The target is a PqqD family protein from Bradyrhizobium.

Target sequence: MALTTTVPQLISQQFDSEVVLANYQNGVYYNLDGSAAQIWLGLKANRTVEEIARALADTTGDDPASIAQAVQAFTDSMLAEGLIAEGTADARLETWAPVLSGAFVTPEFQRFDNLRELLLMDPVHDAGEEGWPLREPHDG

Starting nanobody binder, numbered sequentially along its chain: EVKLVESGGGLVQPGGSLRLSCAASGSDVTLMLMGWYRQTPGKQRDLVADILLNGETRYGDSVKGRFTISRDNTKNTVYLQMNSLKPEDTAVYYCYGKDLILNEYWGQGTQVTVSS

The predicted pose of the binder on its target:
Amino acid sequence: MALTTTVPQLISQQFDSEVVLANYQNGVYYNLDGSAAQIWLGLKANRTVEEIARALADTTGDDPASIAQAVQAFTDSMLAEGLIAEGTADARLETWAPVLSGAFVTPEFQRFDNLRELLLMDPVHDAGEEGWPLREPHDG
Amino acid sequence: EVKLVESGGGLVQPGGSLRLSCAASGSDVTLMLMGWYRQTPGKQRDLVADILLNGETRYGDSVKGRFTISRDNTKNTVYLQMNSLKPEDTAVYYCYGKDLILNEYWGQGTQVTVSS
């Protein structure tokens, strides 16, 4: 099954170790970090689920069977949410390897439905003179 | 590093037109909310127009029907077409960008003066 990260109405941007995915049609956005971000980036580099799982197991030293199961489950959840699709694979990048520190953590994405509202906030009048509200912290 | 550079400001007679340009580097203008604010001395900056990632636009009440925001993705540039200019449009116009993690970017500003 060929998977693509090129999905209509969905844009992506990597910020350091995180990936943000935004559906600008409905204003929903997703944050991926850690293993989730690396799985998505591996798919974008045209790696198979098997290749990604193997690379994550090599990088973390954790149990390959557990990682393979987790990567497949996460890929299925991304398909169900419409973050990736079946179709023509993305261009294969010449080099790709996951960038992780520490043990493998079960991948998840966080979903938010207020992107449009946050983008449209007036930085001078709506956020006051102190600037924009701080991004909510991610606690694992 | 994201940088926004405005150009196209100047002196114009009432009823005239100007087009401001905001050239972006360090990020793609299609990955950000892009916009224009303006400021007169002693006042806060006010929204003039912005354009969302999907192309949806907003305008301040005082400029609706006279100003048009647009972008050219191949030049990574956002424009403000200002028609039917009035003396009250005199201000420093700032390009503004906000990315998907809500970082904000401002240009240095370009002066627009509408002479009476």
């Amino acid at each position: 099954m060929a998977l693509t990260t090129t999905v209509p109405q969905l844009i992506s941007q990597q910020f350091d170790s995180e990936v943000v995915l935004a559906n600008y049609q409905n204003g929903v956005y997703y944050n991926l970090d850690g293993s989730a971000a690396q799985i998505w980036l591996g798919l974008k580099a045209n790696r198979t689920v098997e290749e990604i799982a193997r690379a994550l197991a090599d990088t973390t030293g954790d149990d390959p069977a557990s990682i393979a199961q987790a990567v497949q489950a996460f890929t299925d959840s991304m398909l169900a949410e419409g973050l990736i699709a079946e179709g023509t694979a993305d261009a294969r990048l010449e080099t790709w390897a996951p960038v992780l520190s520490g043990a493998f953590v079960t991948p998840e994405f966080q979903r938010f439905d207020n992107l449009r509202e946050l983008l449209l906030m007036d930085p001078v009048h709506d956020a006051g003179e102190e600037g924009w509200p701080l991004r909510e912290p991610h606690d694992g | 590093e994201v940088k926004l550079v405005e150009s196209g400001g100047g002196l114009v007679q009432p009823g005239g037109s100007l087009r401001l340009s905001c050239a972006a580097s360090g990020s793609d203008v299609t990955l950000m909310l892009m916009g224009w604010y303006r400021q007169t001395p002693g006042k806060q900056r006010d929204l003039v127009a912005d354009i969302l990632l999907n192309g949806e636009t907003r305008y301040g009440d005082s400029v609706k029907g006279r100003f048009t925001i647009s972008r050219d993705n191949t030049k990574n540039t956002v424009y403000l077409q200002m028609n039917s200019l009035k003396p009250e449009d005199t201000a420093v116009y700032y390009c503004y960008g906000k990315d998907l993690i809500l970082n904000e970017y401002w240009g240095q500003g370009t002066q627009v003066t509408v002479s009476s």

Every structure and binding outcome here is a computed prediction, not a measurement.

In trial 1, what is the predicted effect on binding of E to Q at position 104, in the binder's CDR3?

Result: Neutral, so the starting design remains the current lead. Both side chains rest against target W132, and binder Y37 gains a hydrogen bond to target D122. The negative charge seems dispensable in this pose.

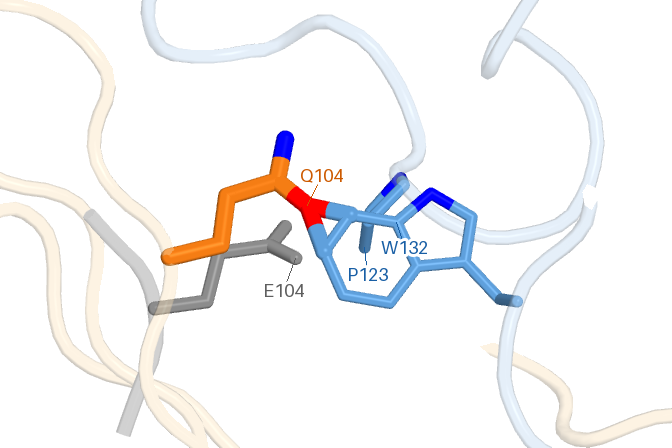
E to Q at position 104 near target P123 and W132, with old side chains gray, new ones orange and target residues blue. Throughout, dashed lines are the polar contacts of just the one model drawn; only those that persist from model to model count as bonds in the text.

Is the binder predicted to attach better after trial 2, which makes L to N at position 31 and L to P at 33 in CDR1, plus L to K at 100 and L to Q at 102 in CDR3?

Result: No, far less well, and the replacements are dropped. No reliable pose emerges. The leucines covered largely hydrophobic surface, with L100 alone touching target I11, F15, V20, A22 and L115. Losing so much nonpolar contact probably hurts, though no single replacement can be blamed.

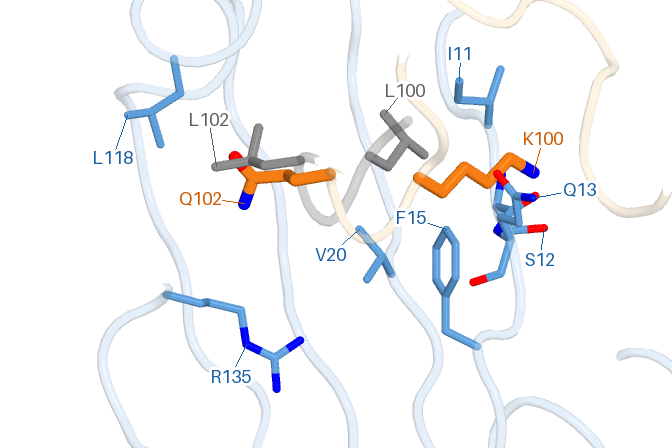
L to K at 100 and L to Q at 102, overlaid on the earlier pose near target I11, F15, V20 and L118.

Does predicted binding improve in trial 3, with M to P at position 32 in CDR1, L to Y at 53 and N to Y at 54 in CDR2, and Y to L at 96 in CDR3?

Result: Yes, and this becomes the current lead. P32 meets target Y24 and L119, where methionine had no stable contact. Y53 firms up contact with target I11 and Y24, Y54 adds target Q9, and L96 only grazes target P123. The binder shifts, its L31 letting go as its T30 reaches target I11 and its D99 hydrogen-bonds to target Q13. Credit cannot be assigned to one replacement.

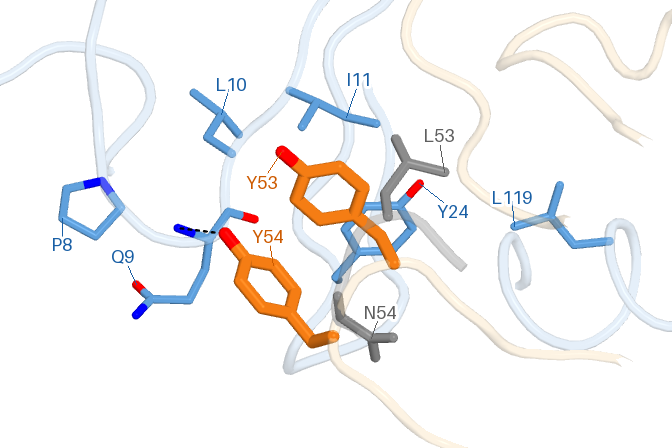
L to Y at 53 and N to Y at 54, near target Q9, I11 and Y24.

How does trial 4 affect predicted binding, with P to L at position 32, E to D at 56 in CDR2, L to Y at 96 and E to R at 104?

Result: Strongly negative, so the lead stands. The model finds no dependable pose. In the lead, E56 forms a salt bridge with target R116, and E104 hydrogen-bonds to the backbone of target V124. Shortening one acid and reversing the other's charge could disrupt both, but losing the proline may also matter.

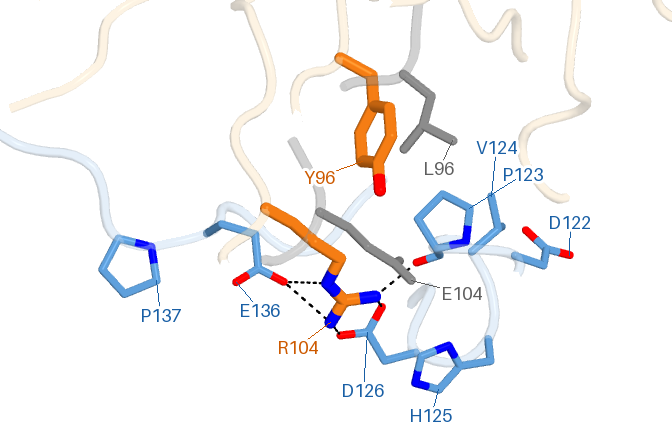
L to Y at 96 and E to R at 104, near target D122, P123 and V124.

Should we expect better attachment from trial 5, L to F at position 33 with N to P at 103 in CDR3?

Result: No, predicted attachment is far weaker, and neither is kept. No trustworthy pose forms. L33 lay against target L119, while N103 had no lasting contact. The ring may crowd L119, or proline may distort CDR3.

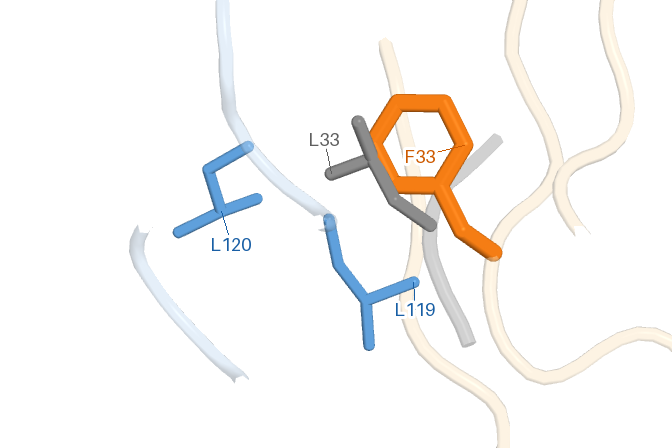
L to F at 33, near target L119 and L120.

Is binding predicted to be better in trial 6, with L to F at position 52 in CDR2 and L to I at 96?

Result: No, far worse, and the lead is unchanged. F52 adds target R116 to leucine's contacts with L119 and L120, and I96 settles against target P123. However, binder R58 and E104 lose their hydrogen bonds to the backbone of target L120 and V124. Extra bulk may displace these polar anchors.

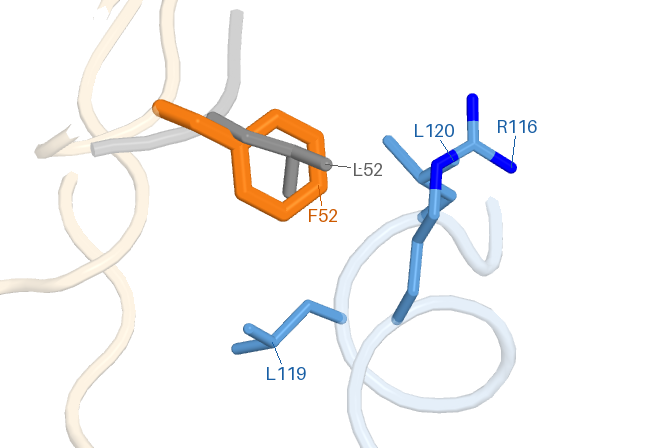
L to F at 52, near target R116, L119 and L120.

What is the predicted effect of trial 7, N to V at position 103?

Result: Neutral, and it is not adopted. Neither side chain touches the target consistently, which probably explains the indifference.

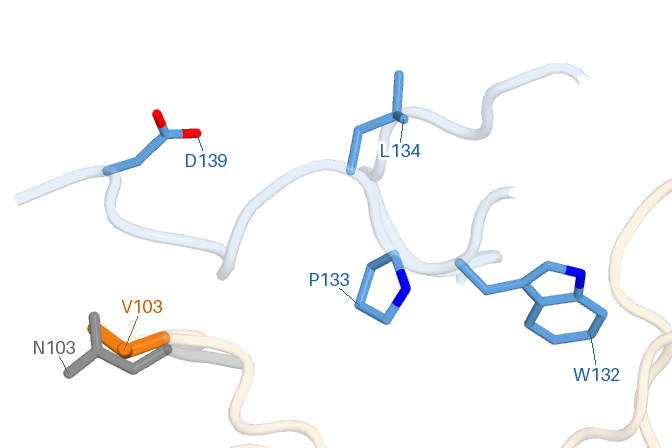
N to V at 103, with target W132, P133 and L134.

Does the modelled binder attach better after trial 8, K to I at position 98 in CDR3 with E to R at 104?

Result: No, less well, so both are discarded. K98 hydrogen-bonded to the backbone of target L119 and M121. Isoleucine still touches L119, but its side chain cannot donate such bonds. R104 keeps target P123 and reaches W132, yet loses the V124 bond. The pose moves, and either loss could contribute.

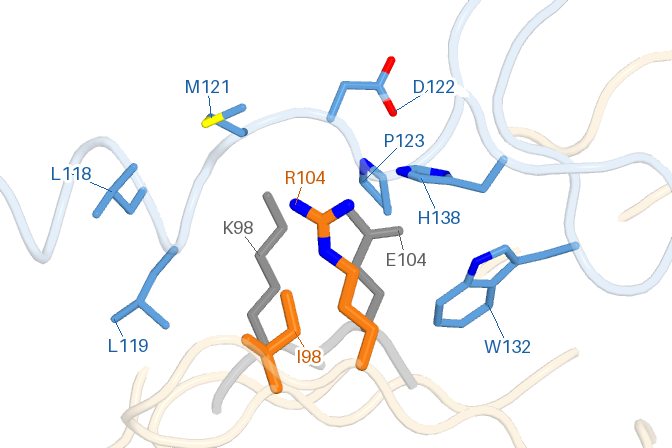
K to I at 98 and E to R at 104, near target L119, M121, P123 and W132.

Does predicted binding improve in trial 9, with L to P at position 100 and I to W at 101 in CDR3?

Result: No, it worsens, and the lead holds. L100 spanned target I11, S12, Q13, V20 and A22, with a backbone hydrogen bond to Q13. Proline, which lacks a backbone NH, touches only I11 and Y24. W101 leaves target F15 for I11 and Q13, and binder D99 and E104 lose their hydrogen bonds. The loop appears to be pushed out of place.

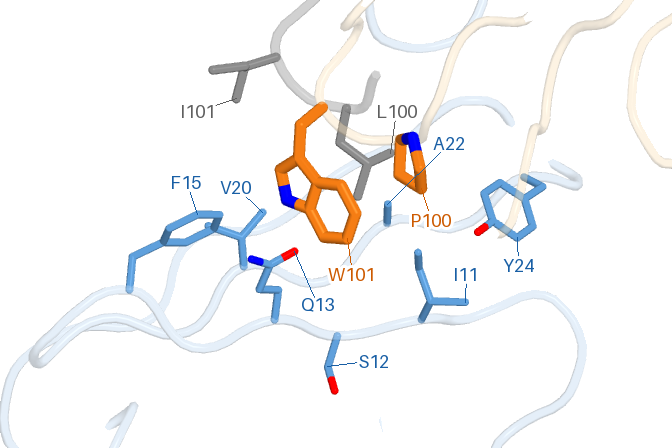
L to P at 100 and I to W at 101, near target I11, Q13, F15 and Y24.

What does trial 10, Y to N at position 54 with N to V at 103, do to predicted binding?

Result: The effect is positive, and both enter the current lead. As the pose adjusts, N54 gives up target Q9 but hydrogen-bonds to the backbone of target Y24. V103 still makes no regular contact and was neutral alone, so the small polar residue at 54 is the likelier cause.

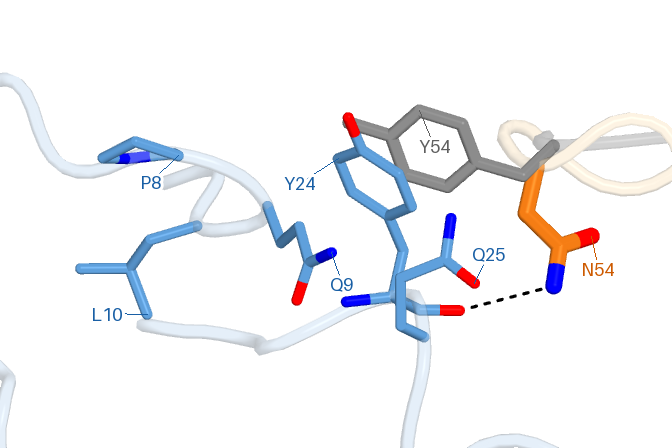
Y to N at 54, near target Q9, Y24 and Q25.

Is attachment expected to be better after trial 11, Y to M at position 53?

Result: Yes, the prediction is far better, making this the current lead. Methionine touches the same target I11 and Y24, while binder N54 gains target Q25 and binder L100 gains target L115. A slimmer side chain may let both loops seat more closely.

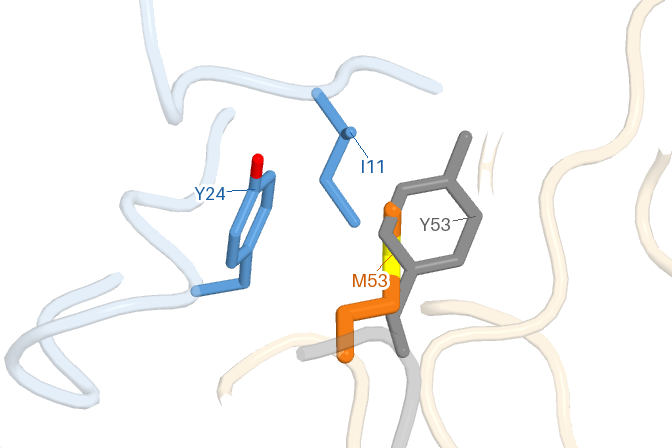
Y to M at 53, near target I11 and Y24.

Does the binder have better predicted binding in trial 12, with L to F at position 52 and K to T at 98?

Result: No, far worse, and neither is retained. In a shifted pose, F52 leaves target L120 and picks up Y24, L115 and R116. T98 touches target L119 without lysine's backbone bonds. Binder R58 and E104 lose their hydrogen bonds, as in trial 6, casting suspicion on the phenylalanine, although it is never tested alone.

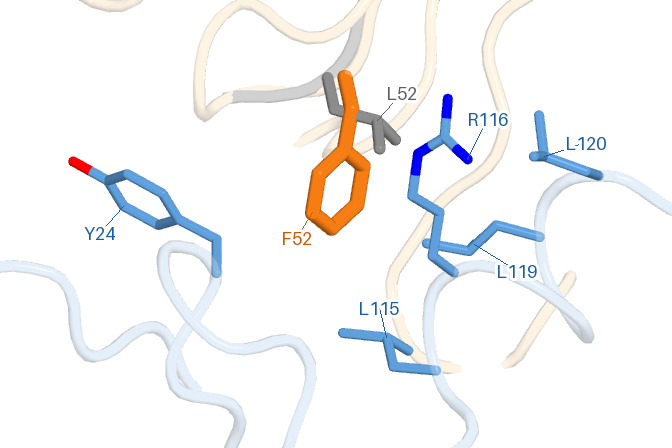
L to F at 52, near target Y24, L115, R116, L119 and L120.

What is the predicted effect of trial 13, D to A at position 99 in CDR3?

Result: Strongly negative, so D99 stays. Aspartate hydrogen-bonded to target Q13, whereas alanine merely brushes Q13 and L119. The binder shifts, losing contacts from its L52 to target L120 and its N54 to target Q25, along with E104's hydrogen bond. This single replacement suggests that D99 helps position the whole interface.

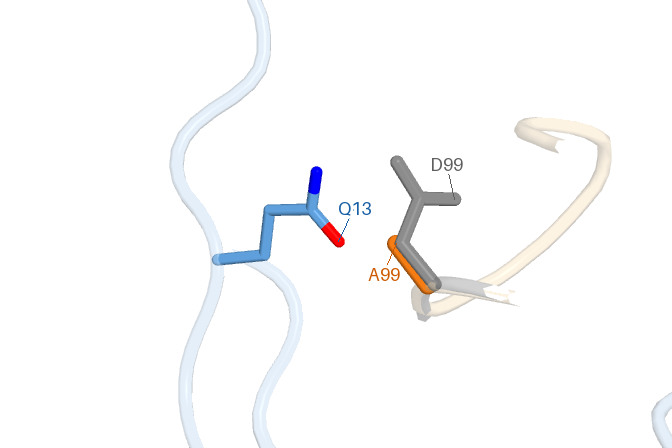
D to A at 99, near target Q13.

Is the binder predicted to attach better after trial 14, M to L at position 53?

Result: No, about as before, and M53 remains. Both contact target I11 and Y24. The gain in trial 11 therefore probably comes from exchanging tyrosine for an aliphatic chain, rather than from sulfur.

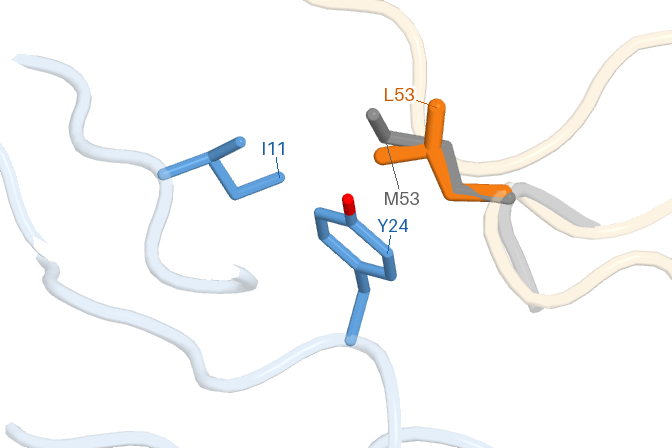
M to L at 53, near target I11 and Y24.

Is predicted binding better in trial 15, with T to S at position 30 in CDR1 and L to S at 100?

Result: No, far worse, and the lead is kept. S30 preserves contact with target I11. S100 keeps the backbone bond to target Q13 but loses all of leucine's packing. That loss is the likelier cause, and new contacts from binder I101 to target V20 and binder L102 to target W132 do not compensate.

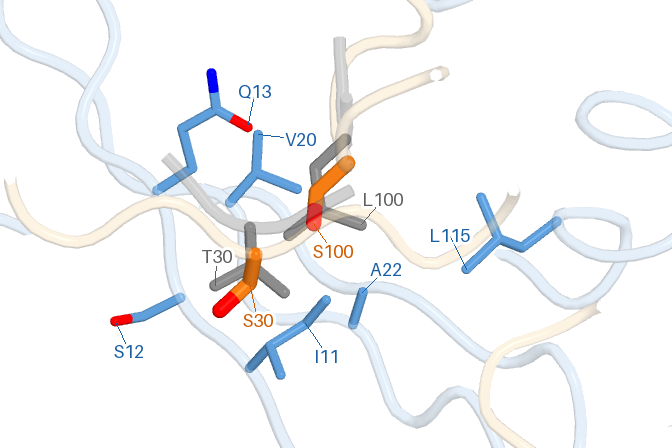
T to S at 30 and L to S at 100, near target I11, Q13, V20 and L115.

The best design comes from trial 11 and is predicted to bind far better than the start. It carries M to P at 32, L to M at 53, Y to L at 96 and N to V at 103.

Final sequence: EVKLVESGGGLVQPGGSLRLSCAASGSDVTLPLMGWYRQTPGKQRDLVADILMNGETRYGDSVKGRFTISRDNTKNTVYLQMNSLKPEDTAVYYCLGKDLILVEYWGQGTQVTVSS

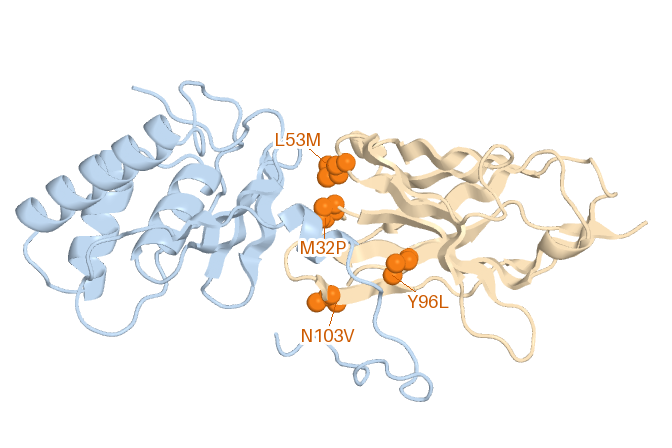
The final complex, with the target pale blue, the binder pale orange and side chains that differ from the start as orange spheres.

Against this target, the predictions favor moderately sized hydrophobic side chains framed by polar anchors. Binder L100 covers the strand residues around target I11, V20 and A22, and binder I101 meets F15. Binder P32, L33, L52 and L102 gather around the helix bearing target L119. Position 53 suits methionine or leucine, and 54 seems to prefer asparagine.

The best-supported anchor is binder D99, bonded to target Q13. The favored design also has K98, R58 and E104 bonding to target backbone, and E56 pairing with target R116. The predictions argue against alanine at 99 and tyrosine at 53. On evidence from combined replacements, they also discourage phenylalanine at 33 or 52, polar residues or proline at 100, arginine at 104 and giving up lysine at 98.